A tryptophan on a helix, with a second tryptophan one turn further along, marks the centre of this binding site on the Holliday junction resolvase RuvC. The binder is a nanobody of 122 residues. All structures and outcomes here come from computation, and none has been measured experimentally.

Target sequence: MISIGIDVGKSGGIAVIDSITNKSTPITTAKCPDTVKDMSKLIEWAKWDCRKTLCVIEKVHSMPKQGVKSMFTFGKNYGQWLGILTAFEVPYIEVMPKKWMQYYGAMPKDKKERKTHLKHLAQSLYPSIDVTLYTADAILMAHYCRHELNV

Starting binder: EVQLQASGGGLVQAGGSLRLSCAASGSNISIKIPAWYRQSPGKERELVAKSNDLITYYADSVKGRFTISNDAAKNTVDLQMNSLKPEDTAVYYCNALIRITRGTDETDESVWGQGTQVTVSS

Numbering runs sequentially along each chain and follows no antibody scheme. In the starting model, the central tryptophan, target Trp45, is surrounded by binder Ile33 from CDR1 and Lys50, Asn52, Ile55 and Tyr57 from CDR2. Its neighbour, target Trp48, meets binder Ile33 and the CDR3 residues Asn95, Leu97 and Ser110. Binder Lys32 and Asp53 form salt bridges with target Glu44 and Lys41, respectively. All mutations are in the binder, and each mutant is compared with the parent sequence, meaning the best design up to that point.

Ile33→Arg/Leu54→Asn/Tyr57→Val/Asn95→Phe is expected to weaken the complex greatly. In the parent sequence, Ile33 lies against target Glu44 and both tryptophans, Leu54 against target Asp38, Lys41 and Leu42, Tyr57 against target Pro26 and Trp45, and Asn95 against target Trp48. The mutant cannot be placed reliably, so its contacts are unknown. Exchanging two aliphatic side chains for charged or polar ones may spoil the packing, but no single mutation can be blamed.

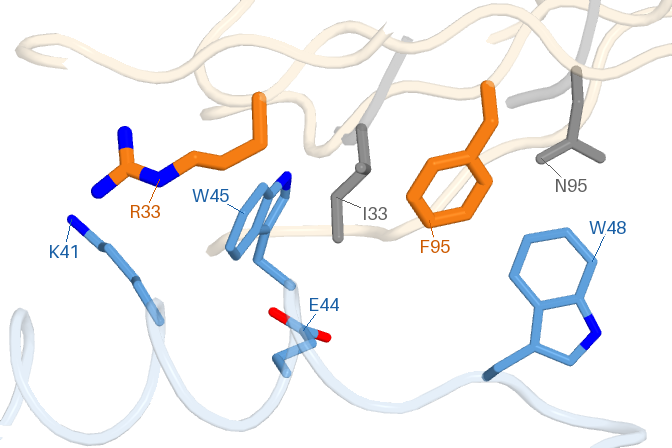
Ile33→Arg and Asn95→Phe near target Lys41, Glu44, Trp45 and Trp48, with old side chains in gray, new ones in orange and target residues in blue. The close-ups each come from a single predicted structure, whose polar contacts are dashed; a bond that most other predictions lack is treated as absent in the text.

In simulations, the Ser30→Lys/Leu54→Tyr/Asp108→Phe/Ser110→Phe mutant binds far less favorably than the parent sequence. Binder Ser30, in CDR1, has no lasting contact to lose, and replacing Asp108 in CDR3 removes a negative charge close to target Glu44. Even so, no dependable binding mode emerges. The new aromatic rings may be too bulky where Leu54 and Ser110 rest on the target helix.

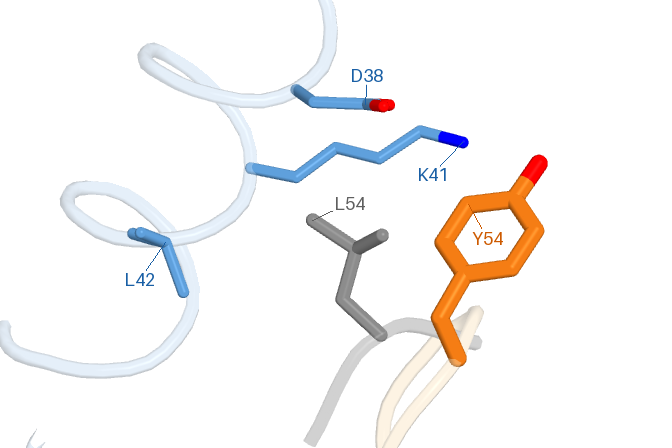
Leu54→Tyr, overlaid on the parent pose, beside target Asp38, Lys41 and Leu42.

The Ser110→Asn mutant is predicted to be about as good a binder as the parent sequence. The serine touches target Trp48, whereas the asparagine keeps no consistent contact, which suggests that this bit of packing contributes little. The mutation is not carried forward.

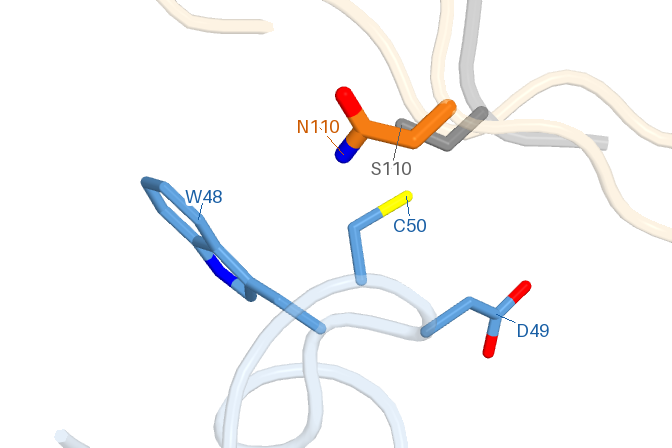
Ser110→Asn near target Trp48, Asp49 and Cys50.

The model says Lys50→Asn/Ile55→Arg/Tyr57→Phe/Ser110→Gln severely weakens the interface. Three of the replaced residues border target Trp45: Lys50 also hydrogen bonds to its backbone, Ile55 extends to target Thr28 and Leu42, and Tyr57 reaches target Pro26. The mutant has no trustworthy structure to inspect. A charge in the largely nonpolar niche of Ile55, or the shorter reach at position 50, could account for the loss.

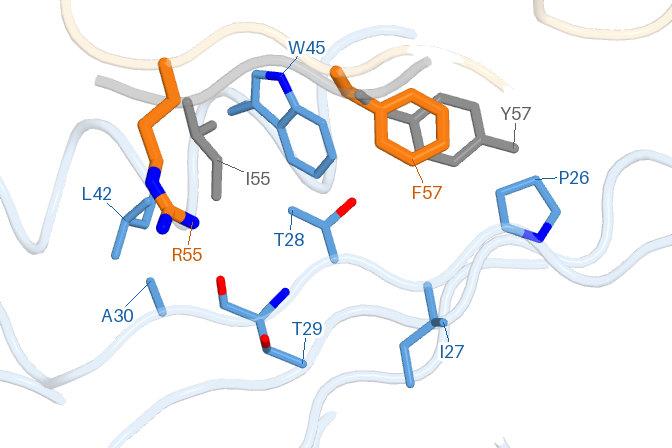
Ile55→Arg and Tyr57→Phe, overlaid on the parent pose, with target Pro26, Thr28, Leu42 and Trp45.

After Ile33→Leu/Pro34→Ser/Leu54→Tyr/Ser110→Phe, modelled binding moves sharply downward. The first two mutations reshape CDR1 where it meets the target tryptophans, although Pro34 itself makes no steady contact. The other two repeat aromatic substitutions from an earlier unsuccessful mutant, and again the binder's placement is uncertain. That casts suspicion on the pair without isolating either.

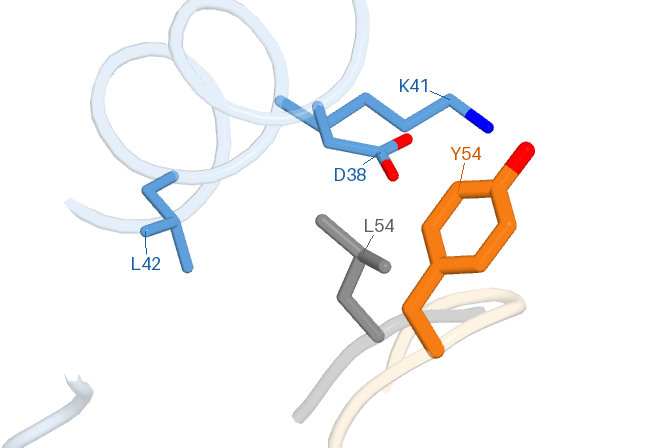
Leu54→Tyr, superimposed on the parent pose, with target Asp38, Lys41 and Leu42.

With Lys50→Trp, the binder is predicted to hold the target much less firmly. Lysine can lay its flexible chain along target Trp45 while hydrogen bonding to that residue's backbone. A broad, rigid indole probably cannot do both in the same space, though the mutant yields no reliable complex to confirm this.

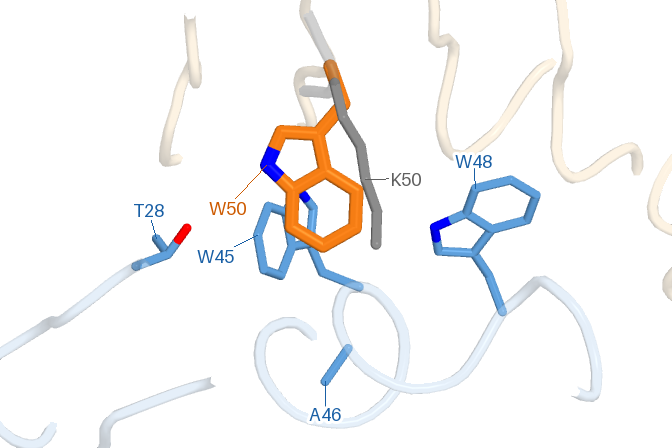
Lys50→Trp, overlaid on the parent pose, among target Thr28, Trp45, Ala46 and Trp48.

Ile33→Leu/Ala35→Glu/Asp53→Asn/Ser110→His is expected to leave the complex far weaker. A neutral asparagine cannot keep the salt bridge from binder Asp53 to target Lys41, and the mutations at 33 and 110 alter side chains touching target Trp48. Binder Ala35 has no stable contact in the parent sequence, but glutamate adds bulk and charge to CDR1. The model cannot settle on a pose, and these possible costs remain entangled.

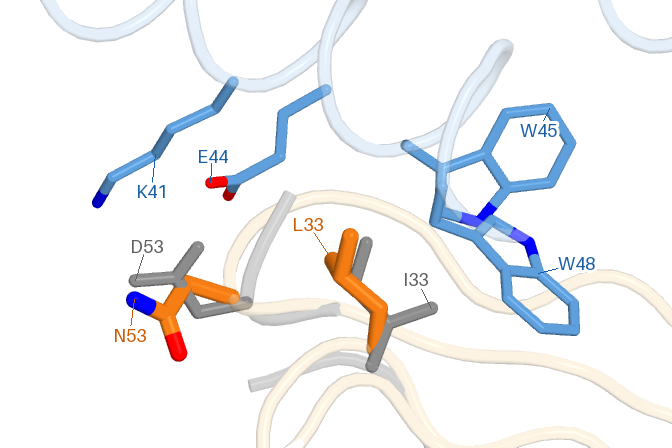
Ile33→Leu and Asp53→Asn, overlaid on the parent pose, with target Lys41, Glu44, Trp45 and Trp48.

In simulations, Lys50→Phe/Asp53→Tyr/Tyr57→Met/Leu97→Ile binds much less favorably than the parent sequence. Aromatic rings replace the lysine bonded to target Trp45 and the aspartate paired with target Lys41. The other mutations change the side chains lying on target Pro26, Glu44 and the tryptophans. Lost polar interactions are a plausible cause, but there is no credible docked arrangement to check.

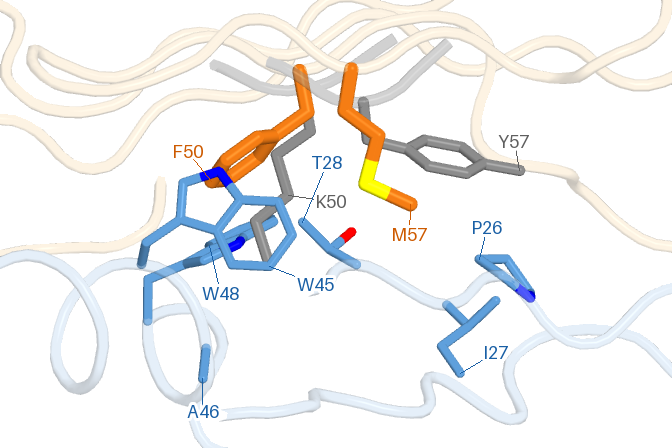
Lys50→Phe and Tyr57→Met, superimposed on the parent pose, near target Pro26, Thr28, Trp45 and Trp48.

The Ile55→Leu mutant is predicted to be a better binder than the parent sequence. Both isomers sit against target Thr28, Leu42 and Trp45, so the contacts alone do not explain the gain. Moving the branch away from the backbone may improve the fit in this mostly hydrophobic niche. This mutant becomes the parent sequence.

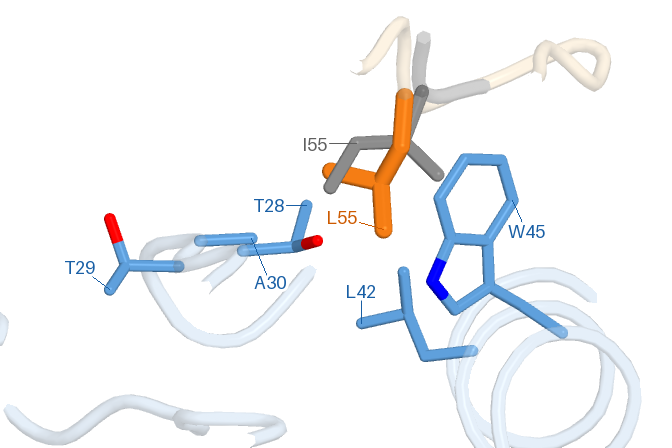
Ile55→Leu among target Thr28, Ala30, Leu42 and Trp45.

The model says Asn95→Ile strengthens the interface. Old and new side chains both touch target Trp48, but a hydrocarbon probably suits the indole surface better than an amide, which is costly to take out of water. Elsewhere, binder framework residues Tyr37 and Leu47 pick up packing against target Ile20, and target Thr28 trades its contact with binder Leu55 for one with Tyr57. Ile95 joins Leu55 in the parent sequence.

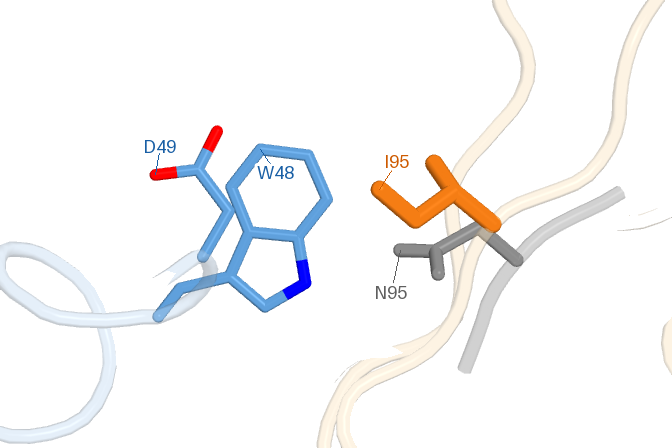
Asn95→Ile beside target Trp48 and Asp49.

After Tyr57→Leu, computed binding falls steeply. Leucine retains the tyrosine's target partners, Pro26, Thr28 and Trp45, and adds Asp18 and Ile27. There are other gains too, including a hydrogen bond from binder Tyr37 to target Asp49. However, binder Ala35 and Tyr37 lose the packing they have on target Trp48 in the parent sequence, and Tyr37 also leaves target Ile20. These mixed changes do not clearly explain so large a drop. The mutant is set aside.

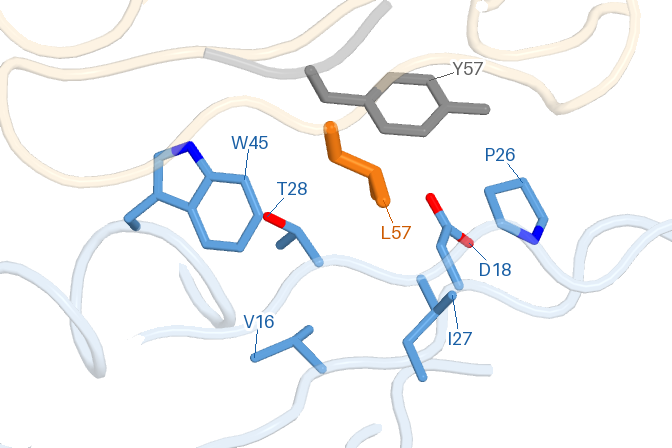
Tyr57→Leu with target Asp18, Pro26, Ile27, Thr28 and Trp45.

With Pro34→Gln/Leu55→Val/Tyr57→Leu/Ser110→Thr, the binder is predicted to hold the target more firmly. The pose shifts, and Gln34 only grazes target Trp48. Val55 keeps target Leu42 and Trp45 and regains Thr28, while Leu57 lies against target Asp18, Pro26 and Trp45. In the parent sequence, Ser110 bonds to the backbone of target Trp48 and touches Asp49; Thr110 both hydrogen bonds to Trp48 and rests against it. Binder Lys50 gains a backbone hydrogen bond with target Trp45, and binder Tyr37 again exchanges its packing for a hydrogen bond to target Asp49.

The leucine that does so poorly alone is thus accommodated in this company. Perhaps the smaller Val55 or the removal of proline lets the loops settle differently, but the credit cannot be divided. All four mutations are carried forward.

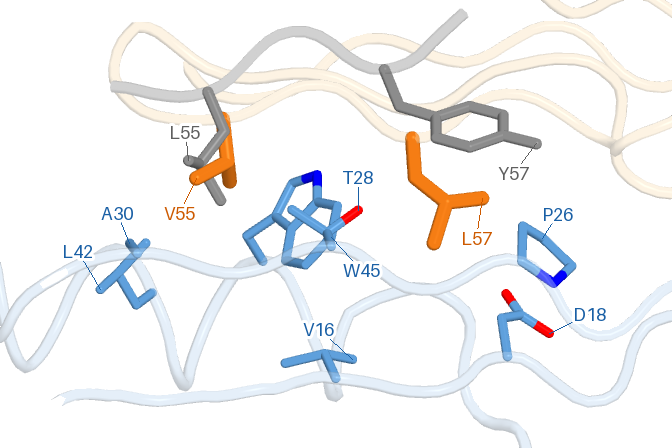
Tyr57→Leu and Leu55→Val with target Asp18, Pro26, Thr28, Leu42 and Trp45.

Ile33→Leu/Val55→Ile/Leu57→Ser/Ile95→Asn is expected to weaken the complex severely. Leu33 keeps both target tryptophans but loses Glu44, and the small Ser57 keeps target Trp45 but loses Asp18 and Pro26. Ile55 has the same partners as valine. Asn95 adds a hydrogen bond to target Trp48, while binder Ala35 comes away from that ring and binder Leu47 from target Ile20. The lost packing seems to outweigh the new polar contact, although no mutation is isolated here.

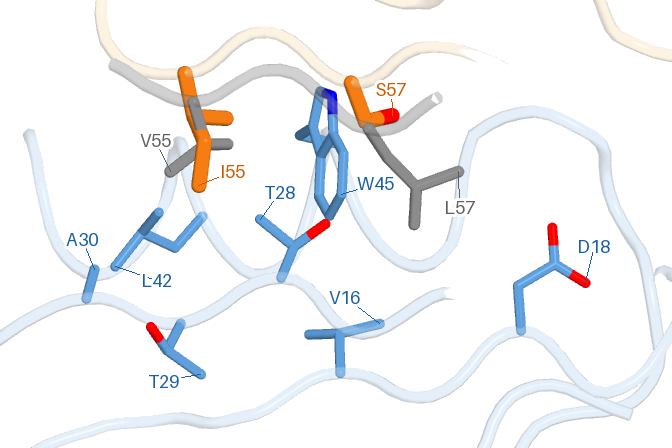
Val55→Ile and Leu57→Ser near target Asp18, Thr28, Leu42 and Trp45.

In simulations, the Asn52→Phe mutant binds far less favorably than the parent sequence. The asparagine tucks against target Trp45 and hydrogen bonds to the backbone of target Lys41. A phenyl ring cannot make that bond and may crowd the helix, though the mutant's pose is too uncertain to tell.

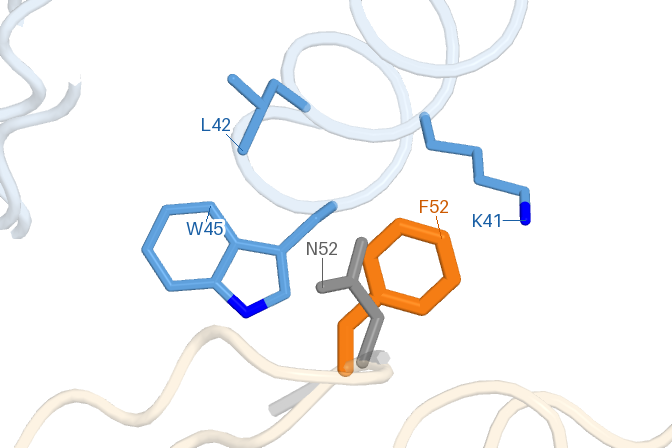
Asn52→Phe beside target Lys41, Leu42 and Trp45.

The Leu97→Ile mutant is predicted to be a much worse binder than the parent sequence. Leucine spans target Glu44 and Trp48, whereas isoleucine reaches only Trp48. Binder Thr110 also loses its hydrogen bond and packing with that tryptophan, and the salt bridge from binder Lys50 moves from target Asp49 to Asp18. Branching nearer the backbone appears to disturb the way CDR3 sits on the helix, and Leu97 stays.

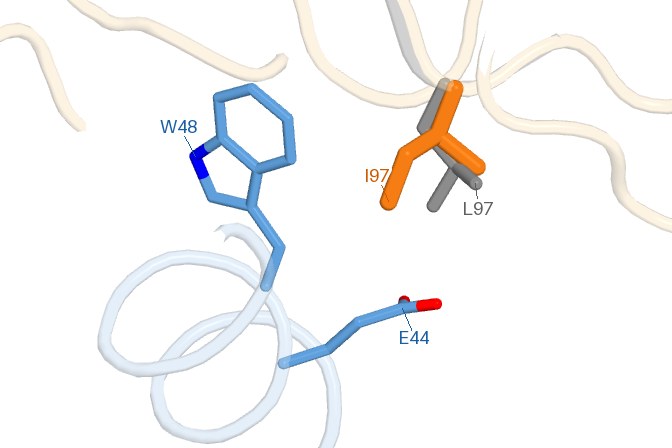
Leu97→Ile with target Glu44 and Trp48.

The best design overall carries Pro34→Gln/Ile55→Val/Tyr57→Leu/Asn95→Ile/Ser110→Thr relative to the start. It is predicted to bind far better than the starting nanobody, and its interface is modelled with confidence.

Final binder: EVQLQASGGGLVQAGGSLRLSCAASGSNISIKIQAWYRQSPGKERELVAKSNDLVTLYADSVKGRFTISNDAAKNTVDLQMNSLKPEDTAVYYCIALIRITRGTDETDETVWGQGTQVTVSS

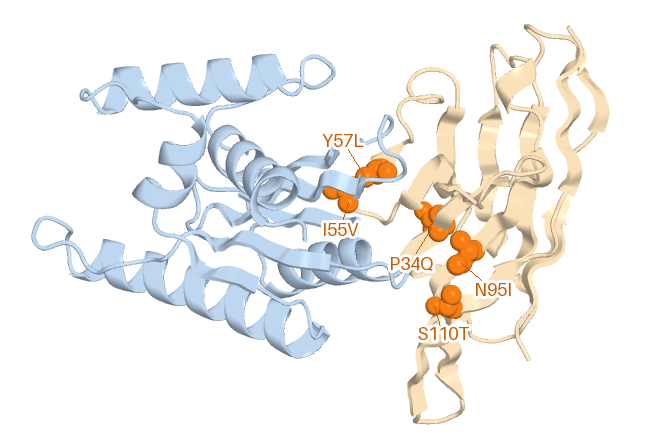
The whole final complex, with the target in pale blue, the binder in pale orange and the side chains that differ from the start as orange spheres.

For this target, the predictions favor closely fitted aliphatic side chains around Trp45 and Trp48. Binder Ile33 spans both rings. On the Trp45 side, leucine outperforms isoleucine at binder position 55, and valine works within the final combination. Position 57 suits tyrosine, with leucine favored only alongside its companion mutations. On the Trp48 side, the model prefers isoleucine over asparagine at binder position 95 and leucine over isoleucine at 97, and it accepts a small polar residue at 110.

Around this core, the predictions favor keeping binder Lys50 and Asn52, which hydrogen bond to the backbone of the target helix. The salt bridges from binder Lys32 and Asp53 and the packing of Leu54 also persist, though none is tested alone. The changes to avoid are bulky aromatics at binder positions 50 and 52 and, on the weaker evidence of combined mutants, aromatics at 54 and 110 or charges at 33 and 55.